# A nanobody interface with an L7Ae-family ribosomal protein

## The starting design

The target was ribosomal protein L7Ae/L30e/S12e/Gadd45 from Halanaerobiales, possibly a single domain of it. None of these nanobodies was made or assayed, so all structures and binding outcomes are predictions.

Target sequence: MINDNNNNKMLVGSKQTLKAIKNNEVKKIFLAEDIDQPLKFKILQAVKNNNIPIEIFASKNELGRVCGIDVSAATAALLK

Starting nanobody, numbered sequentially along the chain: EVQLVESGGGTVQPGGSLRLSCEVSGTAAILYFVGWDRQAPGKQRELVATIDRGGNQLYADSVKGRFAISRDKDKNTVYLEMNNLKPEDTAVYYCDVLFREGGNTIHHLSWGQGTQVTVSS

Here is the predicted structure of the unmutated complex.
């Protein structure tokens, strides 16, 4: 469980992010610009269909750092 | 404020071609993604094609090999070349952009009025 310390309500990872979007649980999406093209397409379509704000980071390494994890992250979601 | 104007729609026979244009005005912002959506009556809007600021292109499986997205060098106009059109391509086509104006927040700008594409036998 990432961000369980009262400072964040975030999911990290594309599978969990897409699921949360479908469940109308997402307030904002974070996306690394260098992610795989098929995943980028899925995330963009989900964001558009649900009118969710998006913030883009230059790389998976940068997004991982912002999420407070020791590994890279392709996408993350701020929960409602 | 950002403004989008779509044009280039029309009626063609199956196998025909059209070129859609999207003119983006009213901003000095960085355009991250520019794309085309379409919506047929009674269906959900679907993303058709997108091009990012690095020139990387993505397509829906249903249009791969038939549609080509491109971007003007001055970055104010995006085109969708549509070839070998099928009745299933009949829809209103909307231009879409993701852009940033100051700071790190990216705004999603959904569409203008759209342009009708009709493919009829």
């Amino acid at each position: 469980m990432i961000n369980d310390n009262n400072n964040n309500k975030m999911l990290v990872g594309s599978k969990q992010t897409l699921k949360a979007i479908k469940n109308n649980e997402v307030k904002k999406i974070f996306l690394a610009e260098d992610i795989d093209q098929p995943l980028k397409f899925k995330i963009l379509q989900a964001v558009k269909n649900n009118n969710i704000p998006i913030e883009i980071f230059a790389s998976k390494n940068e997004l991982g750092r912002v999420c407070g994890i020791d590994v890279s992250a392709a996408t993350a979601a701020l929960l409602k | 404020e950002v403004q989008l104007v779509e044009s280039g729609g029309g009626t063609v026979q199956p196998g025909g071609s059209l070129r859609l244009s999207c003119e983006v005005s009213g901003t000095a912002a960085i355009l991250y993604f520019v794309g085309w959506d379409r919506q047929a009556p009674g269906k959900q809007r679907e993303l058709v094609a997108t091009i990012d600021r690095g020139g990387n292109q993505l397509y829906a499986d249903s249009v791969k090999g038939r549609f080509a997205i491109s971007r003007d060098k001055d970055k104010n106009t995006v085109y969708l070349e549509m070839n070998n059109l099928k009745p299933e391509d009949t829809a209103v086509y909307y231009c879409d952009v993701l852009f940033r104006e100051g700071g790190n927040t990216i705004h999603h700008l959904s569409w203008g009025q759209g342009t009708q594409v009709t493919v009829s036998s």

The binder lay against a target helix and the neighboring strand. Binder F33, L47 and L58 covered the helix around K40, F41 and L44, while binder Y32 rested on strand residue I56. Salt bridges joined binder D37 and D96 to target K48, binder D52 to target K40, and binder R53 to target E33.

## The three CDRs

Trial 1 made the CDR1 replacement Y32V and was level with the starting design by the score. Valine kept the packing on target I56 and added E33, and binder A60 met target F41. The ring appeared dispensable in this background, but Y32 was retained.

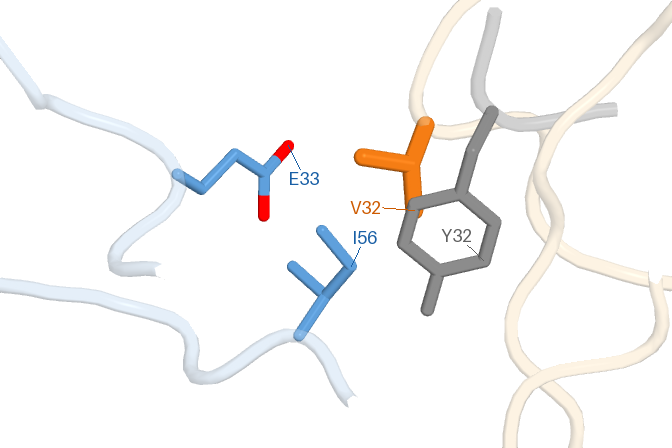
Y32V beside target E33 and I56, with the old side chain gray, the new one orange and target residues blue. Throughout, dashed lines are the polar contacts of just the one model drawn; only those that persist from model to model count as bonds in the text.

In trial 2, N56D in CDR2 made no appreciable difference to the score and was not kept. Both side chains only grazed target Q37, so the added charge probably had little to act on.

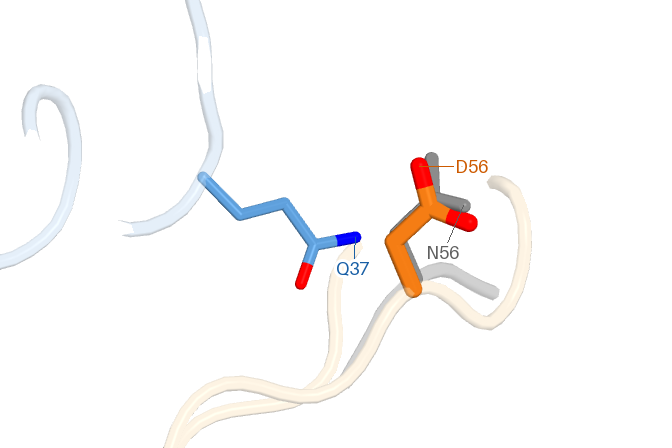
N56D near target Q37.

Trial 3, H108Y in CDR3, also tied with the running best. Histidine had brushed target N51, whereas tyrosine lay against P53. The ring-on-proline contact brought no evident benefit, and H108 stayed.

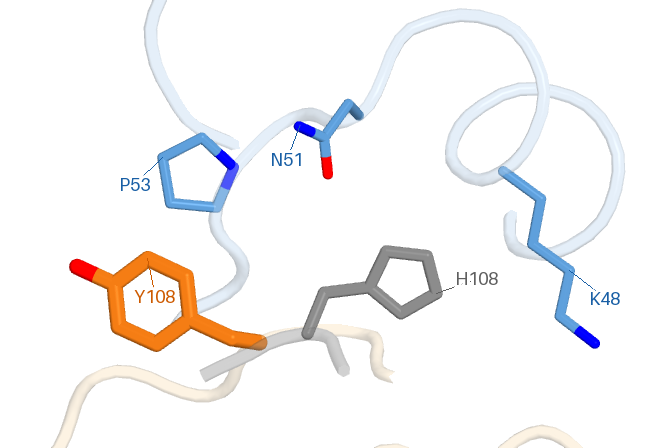
H108Y with target K48, N51 and P53.

Trial 4 combined D96L and L98D in CDR3 and was inferior by the score. Binder D96 had formed a salt bridge with target K48, and L98 had lightly touched target L44. The variant could not be placed reliably, so its contacts were unknown. Losing the bridge or putting a charge near a hydrophobic surface could each have been responsible.

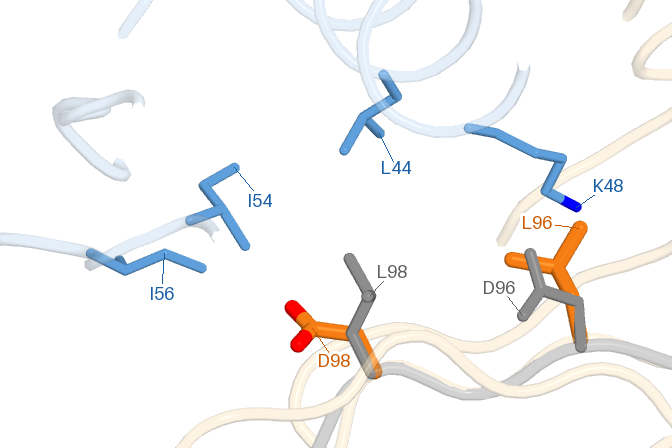
D96L and L98D near target L44, K48, I54 and I56, with the variant laid onto the earlier design's pose.

With D52S in CDR2 and N104D in CDR3, trial 5 left the score essentially unchanged, and neither was adopted. Serine gave up the salt bridge to target K40 and just reached E33, while position 104 made no lasting contact in either form. The binder shifted, bringing its A60 onto target F41 and its H107 onto target E55, which may have offset the lost bridge.

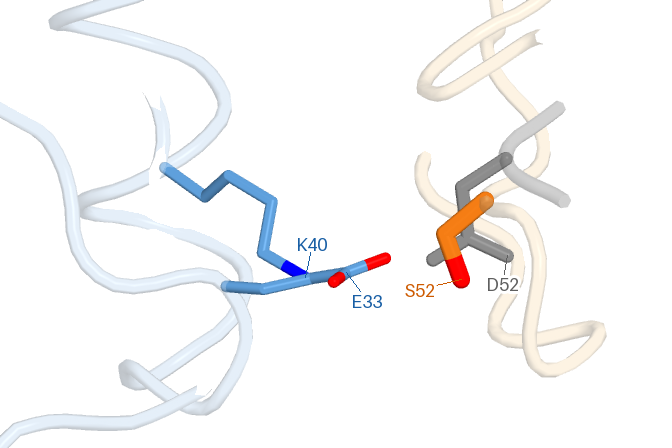
D52S with target E33 and K40.

Trial 6 introduced I106T in CDR3, which was superior by the score and became the running best. Isoleucine had skimmed target I54, and threonine had no consistent partner. A polar residue may have suited this largely unengaged position. The A60 and H107 contacts of trial 5 reappeared, but had brought no net gain there, so the contacts did not explain the result.

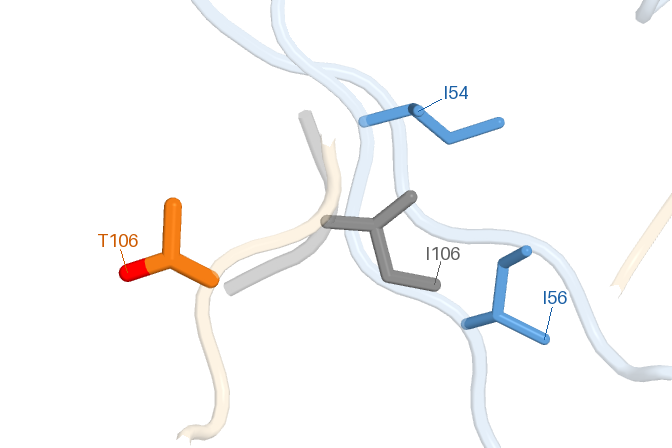
I106T near target I54 and I56.

## CDR2 at the helix and adjoining loop

The replacement in trial 7, L58H, proved inferior by the score. Leucine had packed against target Q37 and K40, whereas histidine sat on P38. The binder's A60 and H107 contacts disappeared, and its R45 came close to the like-charged target K48. The polar ring seemed a poor substitute for leucine along the helix.

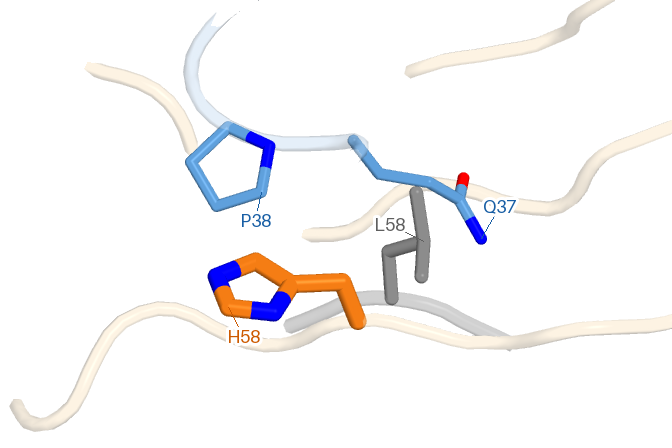
L58H with target Q37 and P38, the old binder laid onto the new pose.

Trial 8 tested G54Y, and the variant, superior by the score, was carried forward. Glycine had made no stable contact, while tyrosine packed against target E33 and hydrogen-bonded to it. A ring bearing a hydroxyl can meet both the carbon stem and the carboxylate of glutamate, which plausibly explained the gain. Binder T106 also settled against target K28.

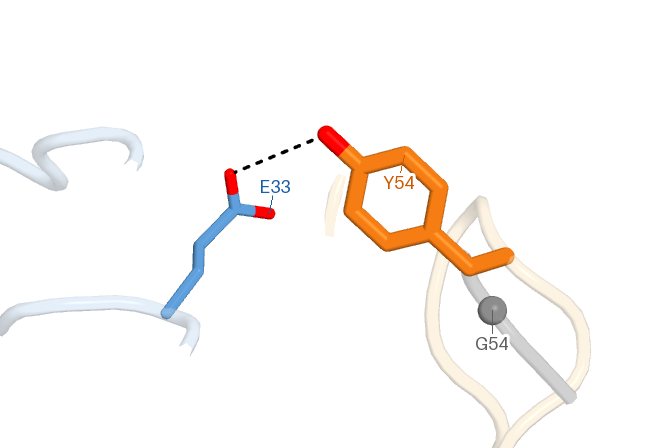
G54Y beside target E33.

## CDR3 and the target strand

L98I and T105R, made together in trial 9, were superior by the score, and both entered the running best. Position 98 moved its packing from target I54 to K48. Arginine lay against target E55 as threonine had, but offered a complementary charge, and a salt bridge appeared in later models. The two contributions could not be separated.

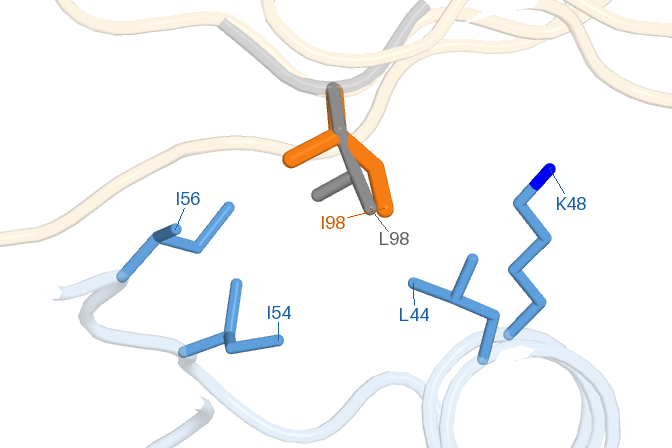
L98I among target L44, K48, I54 and I56.

Trial 10 paired R53M in CDR2 with R105F and was markedly inferior by the score. The salt bridge from binder R53 to target E33 and the packing of R105 on target E55 both dwindled to glancing contacts. Two glutamates lost their positive partners, a likely cost, although neither replacement was tested alone.

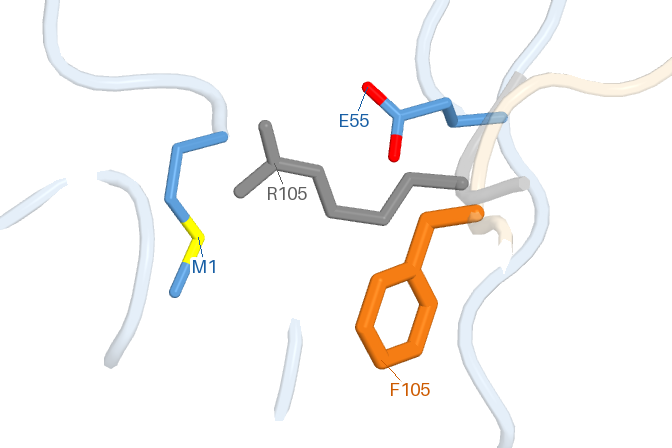
R105F with target M1 and E55.

In trial 11, H107Y was far superior by the score and took over as the running best. Tyrosine preserved the main-chain hydrogen bond with target I54 and the packing on I54 and I56, but gave up histidine's E55 contact and additional hydrogen bonds to the strand backbone. Its larger ring may have suited the two isoleucines better.

The wider interface also changed. Binder Y32 gained a hydrogen bond to target E33, binder D37 a salt bridge to target K48, and binder I98 packing on target I54. Binder F33 left target I56, and the salt bridges from binder D52 and R53 were lost.

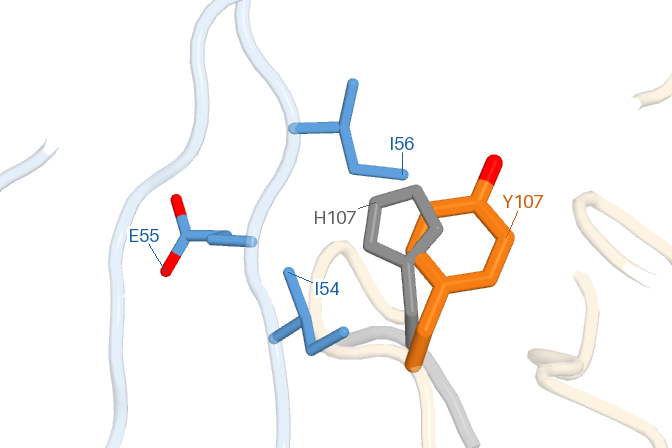
H107Y against target I54, E55 and I56.

Trial 12, F33N in CDR1 with Y107W, gave a design far inferior by the score. Asparagine scarcely reached target K40 and L44, which phenylalanine had covered, while tryptophan kept tyrosine's strand contacts. The binder's D52 and R53 bridges returned, but its Y32 hydrogen bond, D37 bridge and T106 packing on target K28 went. Lost hydrophobic cover on the helix was a plausible cause, though tryptophan's bulk could not be excluded.

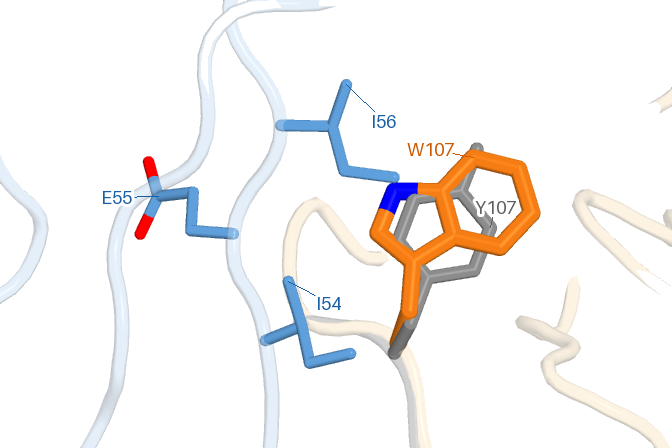
Y107W against target I54, E55 and I56.

## The helix face and its flanking contacts

L109Y in CDR3, trial 13, was inferior by the score, and by a wide margin. Tyrosine retained leucine's contacts with target V47, K48 and N51, reached I54, and hydrogen-bonded to the I52 backbone. However, binder I98 left target I54, binder W111 left target N51, and a backbone hydrogen bond between binder L47 and target Q45 broke. The larger residue may have gained its contacts by displacing others.

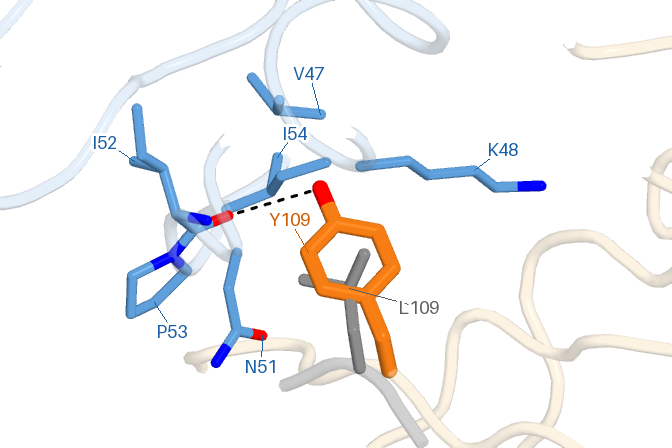
L109Y with target V47, K48, N51, I52, P53 and I54.

Trial 14 examined L58F in CDR2, which was inferior by the score. Phenylalanine packed on target Q37, K40 and F41 just as leucine had, so the contacts offered no explanation. Together with L58H, it suggested that a branched aliphatic side chain fitted better than a ring.

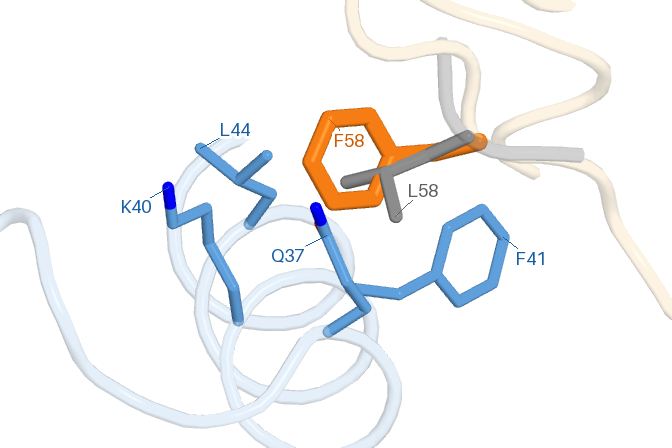
L58F with target Q37, K40, F41 and L44.

The CDR3 replacements I98Q and L109I in trial 15 were comparable to the running best by the score and were not retained. Glutamine traded packing on target I54 for faint contacts with L44, V47, K48 and I54. Isoleucine held target K48 and N51 but lost V47, and binder W111 left N51. Binder F33 gained target L31 and I54, and binder D52 bridged to target K40 again, perhaps compensating.

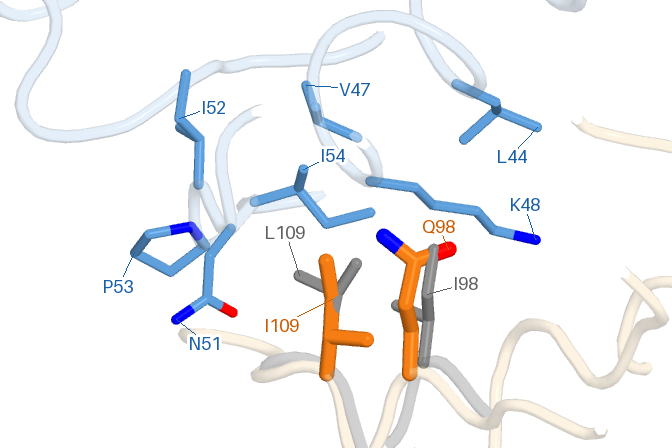
L109I and I98Q among target L44, V47, K48, N51, I52, P53 and I54.

Trial 16 brought together L58W and R105L and was greatly inferior by the score. Of leucine's three target partners, tryptophan kept only F41, while L105 still packed on target E55 but could not form a salt bridge. Binder F33 and T50 reached target F41 and the D52 bridge returned, but the binder lost its D37 bridge and L47's contacts with target F41 and Q45. Either replacement could have contributed.

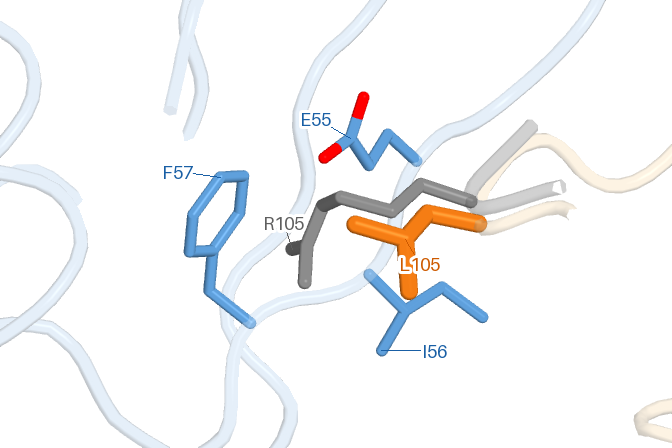
R105L with target E55, I56 and F57.

## What the target favors

The best design overall came from trial 11 and carried G54Y, L98I, T105R, I106T and H107Y. It was far superior to the start by the score, with a confidently predicted interface.

Final sequence: EVQLVESGGGTVQPGGSLRLSCEVSGTAAILYFVGWDRQAPGKQRELVATIDRYGNQLYADSVKGRFAISRDKDKNTVYLEMNNLKPEDTAVYYCDVIFREGGNRTYHLSWGQGTQVTVSS

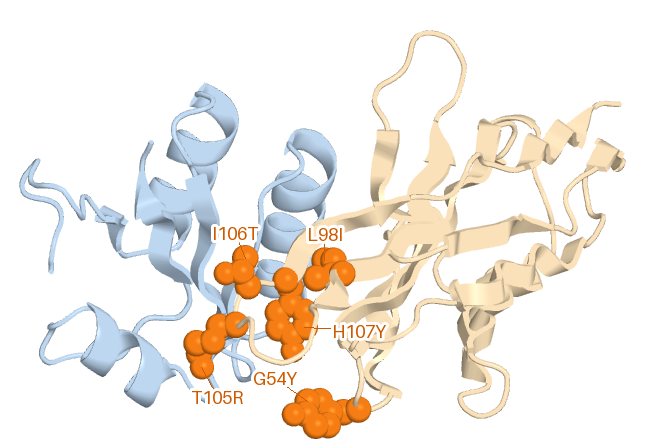
The final complex, with the target pale blue, the binder pale orange and side chains that differ from the start as orange spheres.

The predictions favored hydrophobic cover for the target helix, supplied by binder F33, L47, L58 and L109, with acidic D37 and D96 facing target K48. Along the strand, they favored binder Y107, bonded to the backbone of target I54 and packed on I54 and I56. Binder T106 finished hydrogen-bonded to target K28. Target E33 was well served by binder Y54, and target E55 by binder R105, although support for that arginine, as for F33 and D96, came only from paired replacements.

The predictions disfavored rings at binder position 58 and tyrosine at 109, even where contacts were kept or added. Pairs that removed D96 or F33, or made position 105 hydrophobic, also fared poorly. Binder positions 52, 56, 104 and 108 appeared tolerant of the replacements tried.